Scientist: The surface in question is a largely helical patch on an ANR family transcriptional regulator from Vibrio, possibly one domain of the full protein, and the binder covering it is a nanobody.

The target sequence is: MNSRKKTYLELAQKAVREERRRDWLEAANFWLGASQNAYGINLEWSKVRFDFCCIRYGIRPSTFSTHYFQEKGIRSPFTRF

The starting nanobody is: DVQLQASGGGSVQAGGSLRLSCVASQNIEDAFNVGWYRQVPGSQRERVALIVFDRIEYAGSVEGRFTISRDNAKNSIYLQMNNLKPEDSAVYYCRAVINGPYWGQGTQVTVSS

In silico complex, binder last:
Amino acid sequence: MNSRKKTYLELAQKAVREERRRDWLEAANFWLGASQNAYGINLEWSKVRFDFCCIRYGIRPSTFSTHYFQEKGIRSPFTRF
Amino acid sequence: DVQLQASGGGSVQAGGSLRLSCVASQNIEDAFNVGWYRQVPGSQRERVALIVFDRIEYAGSVEGRFTISRDNAKNSIYLQMNNLKPEDSAVYYCRAVINGPYWGQGTQVTVSS
């Protein structure tokens, strides 16, 4: 397992733990970090979870999330139309 | 790798003021959130003040007394602390979340009666 995939898994696991604790901001922080170590399906999944956690926290992530992830050529599911 | 350097702590009498500064080693304009946390020995680190997108949030215990701000040109985050109370004594940490969370090393604030 390459170091980037190992880092993704570690950060995603921390993000899931924070989701279970309902610490939505901290979960979003870890999903953002995970996305920096993600490709393909994992990048799309971490972005979806980031947006979900932001919404649960009460933040509308569409502008920032769309802006941030557009540099990678991937659009947020919450702003897709 | 982002490095954060916090400063401005010190000792002050109750009712006094301090201003904390945190300088980042790179641009933080697009950070997901930036903020200040504090910790007393034996307790969990607690959120004090946060900037998340265009929103500013404060812990209830400091609202009205503390003001967070940022200067993107200087890659800096500030915490103005007014009307300080002994219970505000702690190590204060700045944090920036960019491509992940980064912490400063902390600066001690001591408020005496």
């Amino acid at each position: 397992m390459n170091s980037r995939k190992k880092t993704y898994l570690e950060l995603a696991q921390k993000a899931v733990r924070e989701e279970r604790r309902r610490d939505w901001l901290e979960a979003a922080n870890f999903w953002l970090g995970a996305s920096q170590n993600a490709y393909g399906i994992n990048l799309e999944w971490s972005k979806v979870r980031f947006d979900f956690c932001c919404i649960r926290y009460g933040i509308r992530p569409s502008t920032f999330s769309t802006h941030y992830f557009q540099e990678k050529g991937i659009r947020s599911p919450f702003t897709r139309f | 790798d982002v490095q954060l350097q916090a400063s401005g702590g010190g000792s002050v009498q109750a009712g006094g003021s301090l201003r904390l500064s945190c300088v980042a080693s790179q641009n933080i304009e697009d950070a997901f959130n930036v903020g200040w946390y504090r910790q007393v020995p034996g307790s969990q680190r607690e959120r004090v003040a946060l900037i998340v997108f265009d929103r500013i949030e404060y812990a209830g215990s400091v609202e009205g007394r503390f003001t967070i701000s940022r200067d993107n040109a200087k890659n800096s985050i500030y915490l103005q602390m007014n009307n300080l109370k002994p219970e505000d004594s702690a190590v204060y940490y700045c944090r920036a979340v960019i491509n992940g969370p980064y912490w400063g090393q902390g600066t001690q604030v001591t408020v005496s009666s």

How do they meet?

Colleague: All the structures and binding outcomes here are computed predictions, and none is a measurement. Numbering runs sequentially along each chain, without an antibody scheme. The binder's CDR1 lies against the target's Leu25, Asn29, Leu32 and Phe50, while CDR2 reaches target Tyr57 through Phe64. CDR3 and a framework arginine pair with target Glu26 and Asp23. Each round mutates the template, meaning the best nanobody so far, and is compared with it.

Scientist: The first round changes asparagine 33 to glutamine, in CDR1. What happens?

Colleague: It is inferior by the score. Both amides hydrogen-bond to target Asn29, and the contact with target Leu25 passes from binder Leu50 to Val52. Glutamine's extra length may shift the fit, but the contacts offer no clear explanation.

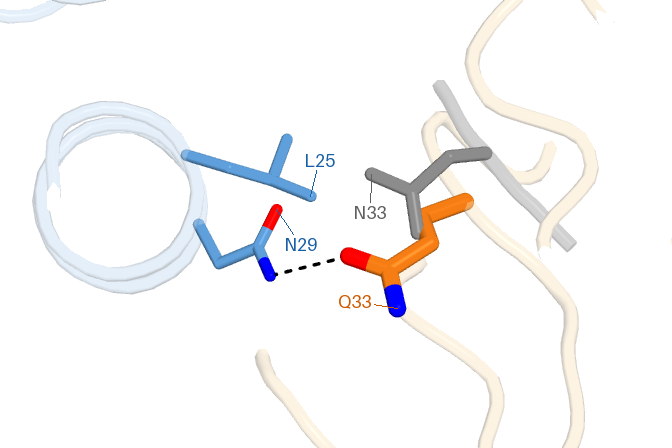
Asparagine 33 to glutamine near target Leu25 and Asn29, with the old side chain gray, the new one orange and target residues blue. Only one of the repeated predictions is pictured each time, with dashes for its possible hydrogen bonds; the discussion ignores those that don't recur across predictions.

Scientist: What about phenylalanine 32 to histidine, in the same loop?

Colleague: By the score, that is far inferior. The phenylalanine nestles among the target's Leu25, Ala28, Leu32, Phe50 and Cys54, whereas the variant cannot be placed reliably. A smaller, polar ring probably suits that greasy hollow poorly.

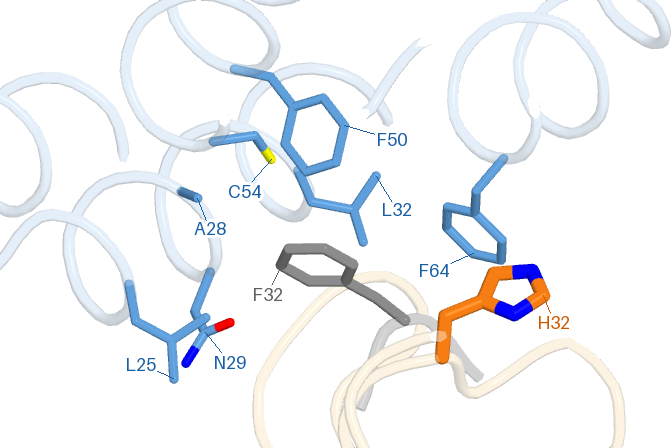
Phenylalanine 32 to histidine, overlaid on the template's pose near target Leu25, Leu32 and Phe50.

Scientist: In CDR2, how does phenylalanine 53 to asparagine fare together with arginine 55 to serine?

Colleague: The pair is greatly inferior by the score. In the template, the ring rests against target Ile59 and Phe64, and the arginine hydrogen-bonds to the backbone of target Gly58. With two short polar replacements, no dependable binding arrangement emerges. Either mutation could be responsible.

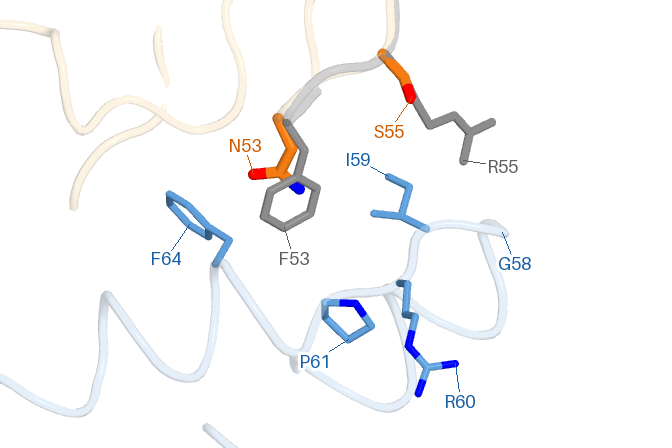
Phenylalanine 53 to asparagine and arginine 55 to serine, overlaid on the template's pose near target Gly58, Ile59 and Phe64.

Scientist: And phenylalanine 32 to aspartate, with glycine 100 to alanine in CDR3?

Colleague: The score marks it as far inferior. The glycine only grazes target Gly33, while the phenylalanine fills the hydrophobic hollow, and the variant's position on the target is uncertain. Burying a charge there would be costly, though the alanine may contribute too.

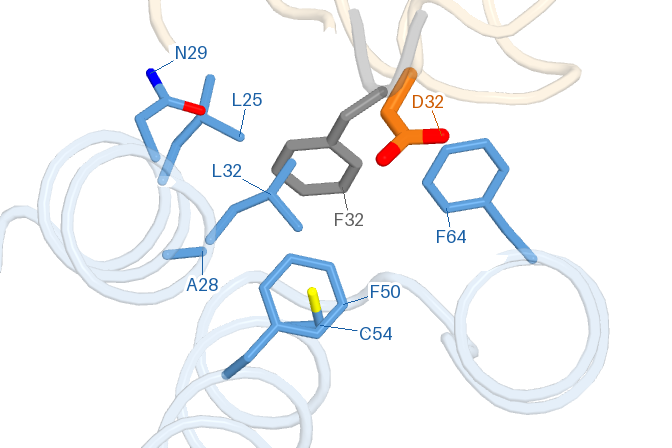
Phenylalanine 32 to aspartate, overlaid on the template's pose near target Leu25, Leu32 and Phe50.

Scientist: Suppose glycine 100 to alanine comes with phenylalanine 53 to isoleucine.

Colleague: That is inferior by a wide margin on the score, and the complex is poorly defined. Isoleucine is hydrophobic but lacks the flat face that meets target Ile59 and Phe64. Alanine might also crowd target Gly33 or restrict the loop, so the cause stays open.

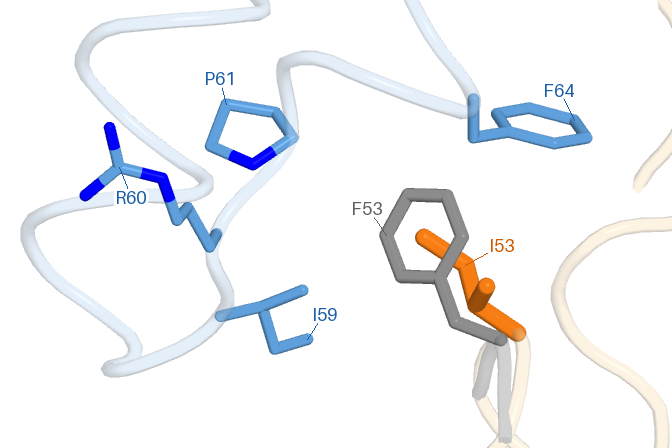
Phenylalanine 53 to isoleucine, overlaid on the template's pose near target Ile59 and Phe64.

Scientist: What does proline 101 to isoleucine do in CDR3?

Colleague: It is superior by the score and becomes the template. Proline only brushes target Asn29, while isoleucine lies against both Asn29 and Phe30. Elsewhere, binder Val52 gains target Leu25, binder Arg47 loses it, and binder Glu57 stops leaning on target Tyr57. The added nonpolar contact with the helix plausibly outweighs those losses.

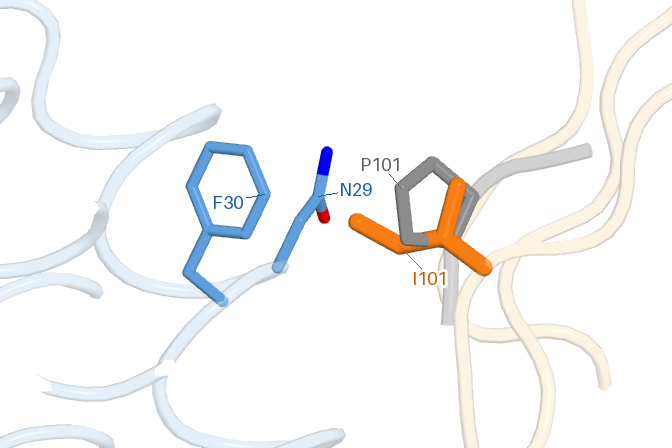
Proline 101 to isoleucine beside target Asn29 and Phe30.

Scientist: Next comes aspartate 30 to asparagine in CDR1, plus valine 52 to isoleucine in CDR2.

Colleague: The score rates this as superior, and both mutations carry forward. The aspartate sits near the like charge of target Glu71, whereas neutral asparagine hydrogen-bonds to the backbone of target Arg75. Isoleucine keeps valine's contact with target Leu25 and also reaches Tyr57 and Ile59, while binder Glu57 settles back against that tyrosine. Less repulsion or fuller packing could each help, and this round cannot separate them.

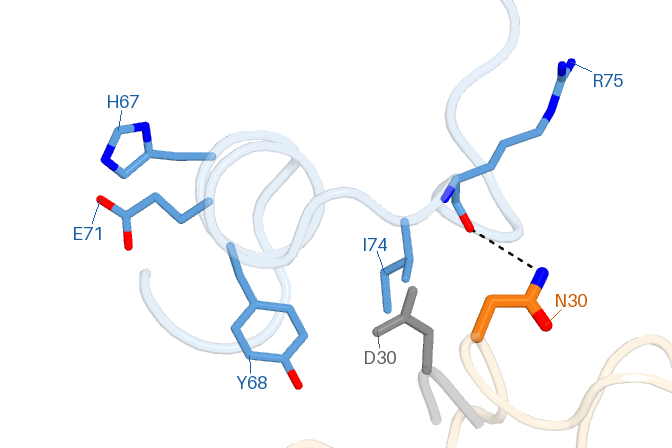
Aspartate 30 to asparagine near target Glu71, Ile74 and Arg75.

Scientist: How about arginine 95 to histidine, in CDR3?

Colleague: The result is inferior by the score. Arginine forms a salt bridge with target Glu26, but the shorter, mostly neutral histidine merely skims target Asn29. Binder Tyr37 picks up a hydrogen bond to that glutamate, apparently too little to replace the charge pair.

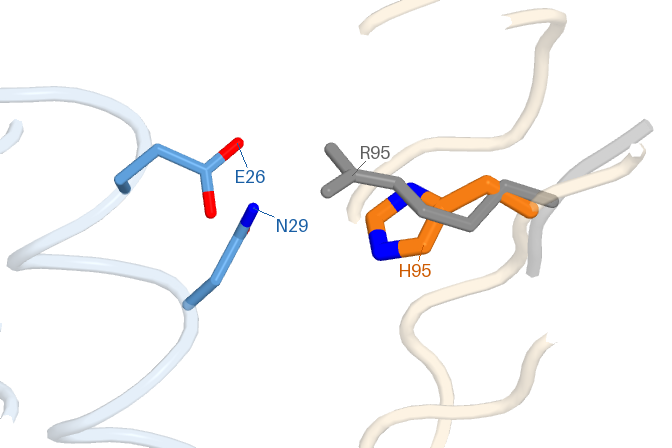
Arginine 95 to histidine near target Glu26 and Asn29.

Scientist: What follows from asparagine 30 to serine with phenylalanine 32 to tyrosine?

Colleague: A design far inferior by the score. Serine loses the backbone bond to target Arg75. Tyrosine hydrogen-bonds to target Asn29 and keeps Leu32 and Phe50, but gives up Leu25, Ala28, Cys54 and Ile59. Binder Asp54 gains a hydrogen bond to target Tyr68, yet binder Arg47 and Ile52 lose their holds on target Glu26 and Leu25, respectively. The hydroxyl may unseat the ring, although the serine's share is unknown.

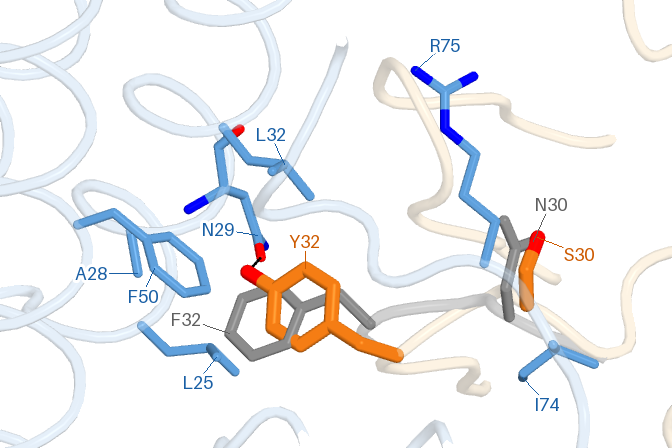
Phenylalanine 32 to tyrosine and asparagine 30 to serine near target Asn29, Leu32, Phe50 and Arg75.

Scientist: And asparagine 33 to threonine, paired with valine 97 to serine in CDR3?

Colleague: On the score, they come out inferior. Threonine preserves the hydrogen bond to target Asn29, and serine adds another while still touching that residue as valine does. However, binder Arg47 loses its salt bridge to target Glu26. An extra hydrogen bond does not guarantee a gain, and neither mutation can be singled out.

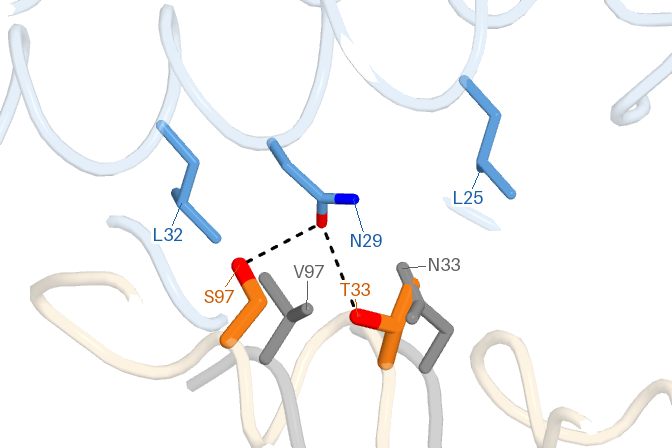
Valine 97 to serine and asparagine 33 to threonine near target Leu25, Asn29 and Leu32.

Scientist: Take asparagine 33 to aspartate along with arginine 55 to asparagine.

Colleague: That combination is markedly inferior by the score. The original residues hydrogen-bond to target Asn29 and the Gly58 backbone, and the variant has no trustworthy placement. Aspartate cannot donate a hydrogen bond through its side chain, and asparagine lacks arginine's reach, so either could matter.

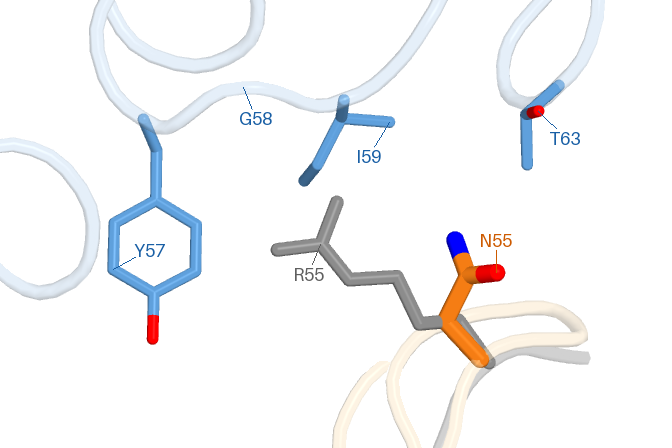
Arginine 55 to asparagine, overlaid on the template's pose near target Tyr57, Gly58 and Ile59.

Scientist: What about glutamate 29 to valine in CDR1, with aspartate 54 to leucine in CDR2?

Colleague: By the score, it is inferior. The glutamate only grazes target Ile74, the aspartate has no lasting partner, and neither replacement finds one. Binder Phe32 loses target Asn29, and binder Arg47 loses its salt bridge to target Asp23. The effect may be indirect, since the mutated positions explain little themselves.

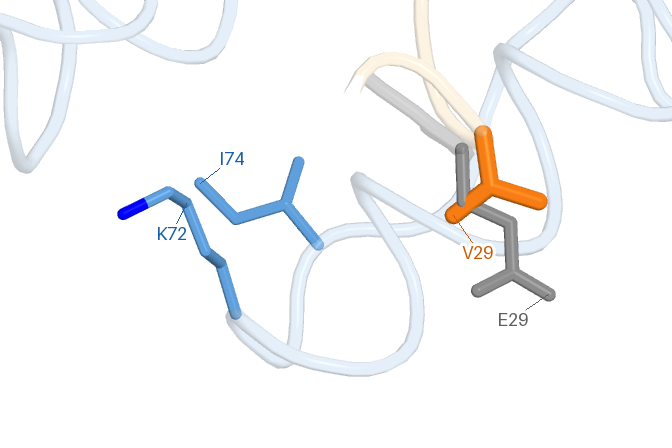
Glutamate 29 to valine near target Lys72 and Ile74.

Scientist: How does phenylalanine 32 to isoleucine do alone?

Colleague: It is far inferior by the score. The ring touches a broad set of target residues, including Leu25, Leu32, Phe50 and Ile59, while the isoleucine variant cannot be docked with confidence. Hydrophobicity alone seems insufficient here without a large, flat side chain.

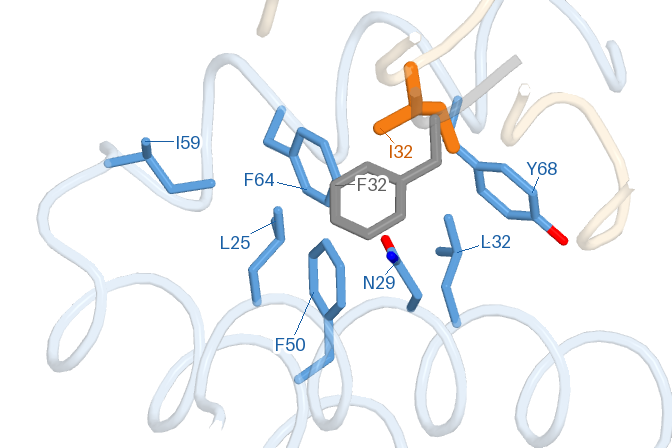
Phenylalanine 32 to isoleucine near target Leu25, Leu32, Phe50 and Ile59.

Scientist: And changing asparagine 30 to aspartate, its starting identity?

Colleague: The two are about level by the score, so the template keeps asparagine. The backbone bond to target Arg75 disappears, leaving the aspartate just brushing target Phe64. That bond therefore seems dispensable, which suggests that valine 52 to isoleucine supplies most of the earlier pair's gain.

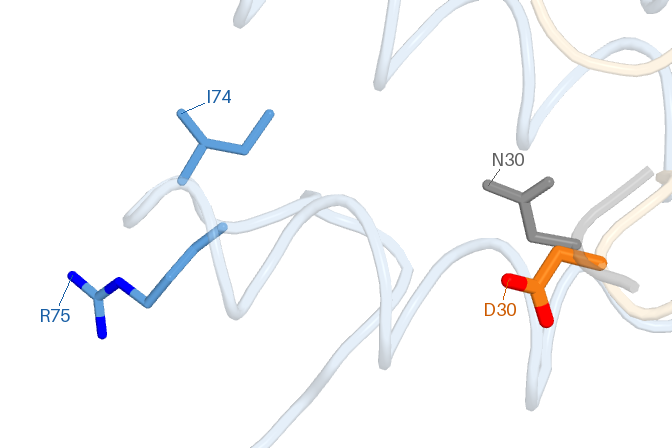
Asparagine 30 to aspartate near target Ile74 and Arg75.

Scientist: What happens with asparagine 33 to glycine?

Colleague: The score places it as greatly inferior. Glycine removes the side chain that hydrogen-bonds to target Asn29, and no reliable complex is predicted. Extra loop flexibility may add to the cost.

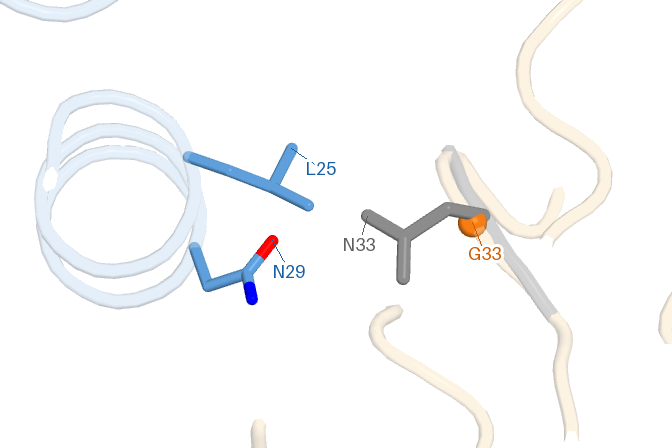
Asparagine 33 to glycine, overlaid on the template's pose near target Leu25 and Asn29.

Scientist: How about phenylalanine 32 to tryptophan?

Colleague: This one is superior by the score and becomes the template. Tryptophan keeps target Leu25, Leu32 and Phe50, trading Ala28, Asn29, Cys54 and Ile59 for Pro77 and Phe78. Binder Phe53 also gains target Phe78, and binder Tyr37 hydrogen-bonds to target Glu26. The larger, mostly nonpolar ring appears to link the helical hollow with the target's C-terminal loop.

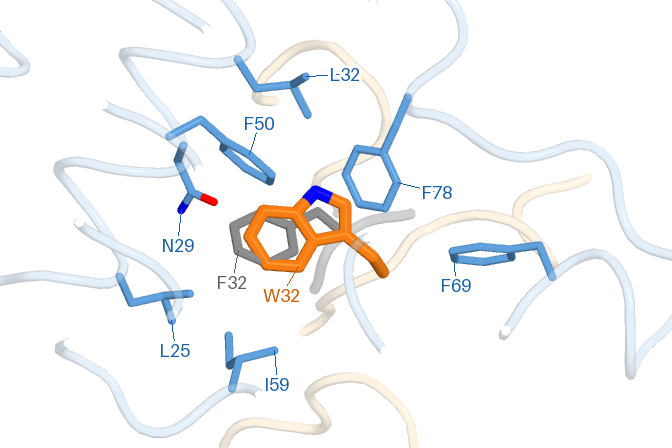
Phenylalanine 32 to tryptophan near target Leu25, Leu32, Phe50 and Phe78.

Scientist: What does phenylalanine 53 to threonine do?

Colleague: It proves far inferior by the score. The ring now sits among target Ile59, Phe64, Tyr68, Phe69 and Phe78, and with threonine the binding arrangement becomes uncertain. A small polar side chain presumably cannot fill that aromatic cluster.

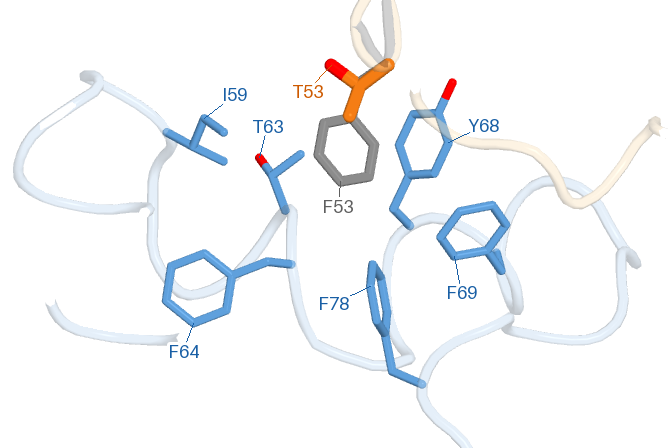
Phenylalanine 53 to threonine, overlaid on the template's pose near target Ile59, Phe64, Tyr68, Phe69 and Phe78.

Scientist: And asparagine 33 to proline?

Colleague: By the score, that is inferior by a large margin, with no convincing placement. Proline cannot reproduce the side-chain hydrogen bond to target Asn29, and its rigid backbone may distort the loop beside binder Trp32.

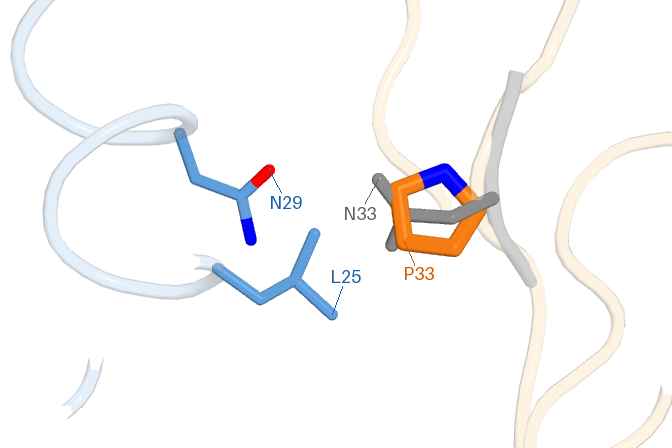
Asparagine 33 to proline, overlaid on the template's pose near target Leu25 and Asn29.

Scientist: What comes of glutamate 29 to tyrosine with phenylalanine 53 to tyrosine?

Colleague: The variant is far inferior by the score. Glutamate rests against target Ile74 and phenylalanine fills the aromatic cluster, but neither tyrosine keeps a consistent contact. Binder Asn30 also loses the target Arg75 backbone, and binder Trp32 loses target Phe78. The cluster may have no room for a hydroxyl, though the mutation at 29 could contribute.

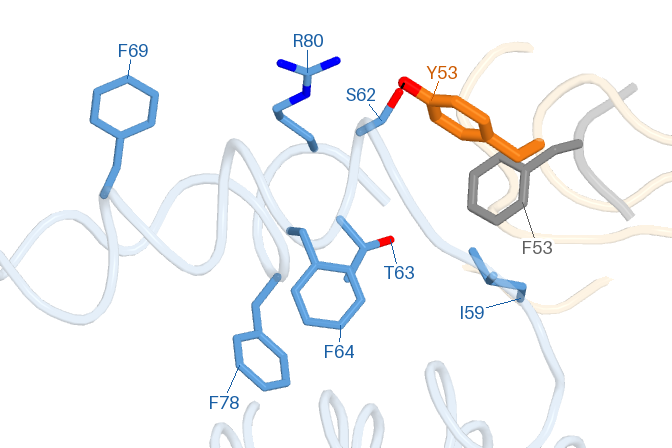
Phenylalanine 53 to tyrosine near target Ile59, Phe64, Phe69 and Phe78.

Scientist: Which design is best overall?

Colleague: The one combining proline 101 to isoleucine, aspartate 30 to asparagine, valine 52 to isoleucine and phenylalanine 32 to tryptophan. By the score it is far superior to the start, and its interface is predicted with confidence.

Its sequence is: DVQLQASGGGSVQAGGSLRLSCVASQNIENAWNVGWYRQVPGSQRERVALIIFDRIEYAGSVEGRFTISRDNAKNSIYLQMNNLKPEDSAVYYCRAVINGIYWGQGTQVTVSS

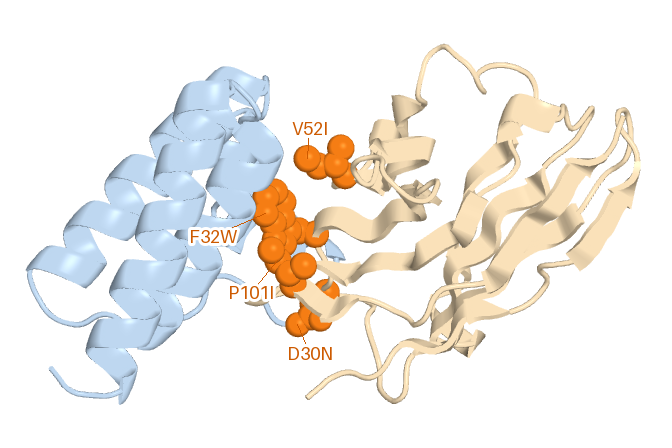
The whole final complex, with the target pale blue, the binder pale orange and side chains that differ from the start as orange spheres.

Scientist: So what does this target want from a binder?

Colleague: The predictions favor two aromatic anchors. Binder position 32 does best with tryptophan, against target Leu25, Leu32, Phe50, Pro77 and Phe78, and position 53 with phenylalanine in the neighboring aromatic cluster. Isoleucines at binder positions 52 and 101 extend the nonpolar contact, the first to target Leu25 and Ile59 and the second to Asn29 and Phe30.

Around that core, they favor binder Asn33 facing target Asn29, where even substitutes that keep the hydrogen bond appear in inferior designs. They also favor positive charge toward target Asp23 and Glu26, supplied by binder Arg47 and Arg95. Binder Arg55 seems worth keeping for the target Gly58 backbone, though it is never changed alone, and position 30 accepts asparagine or aspartate.

They argue against smaller or polar residues at either anchor, glycine or proline at 33, and trading the salt bridge at 95 for a neutral contact. Tyrosine at the anchors also looks unfavorable, although that evidence comes only from paired mutations.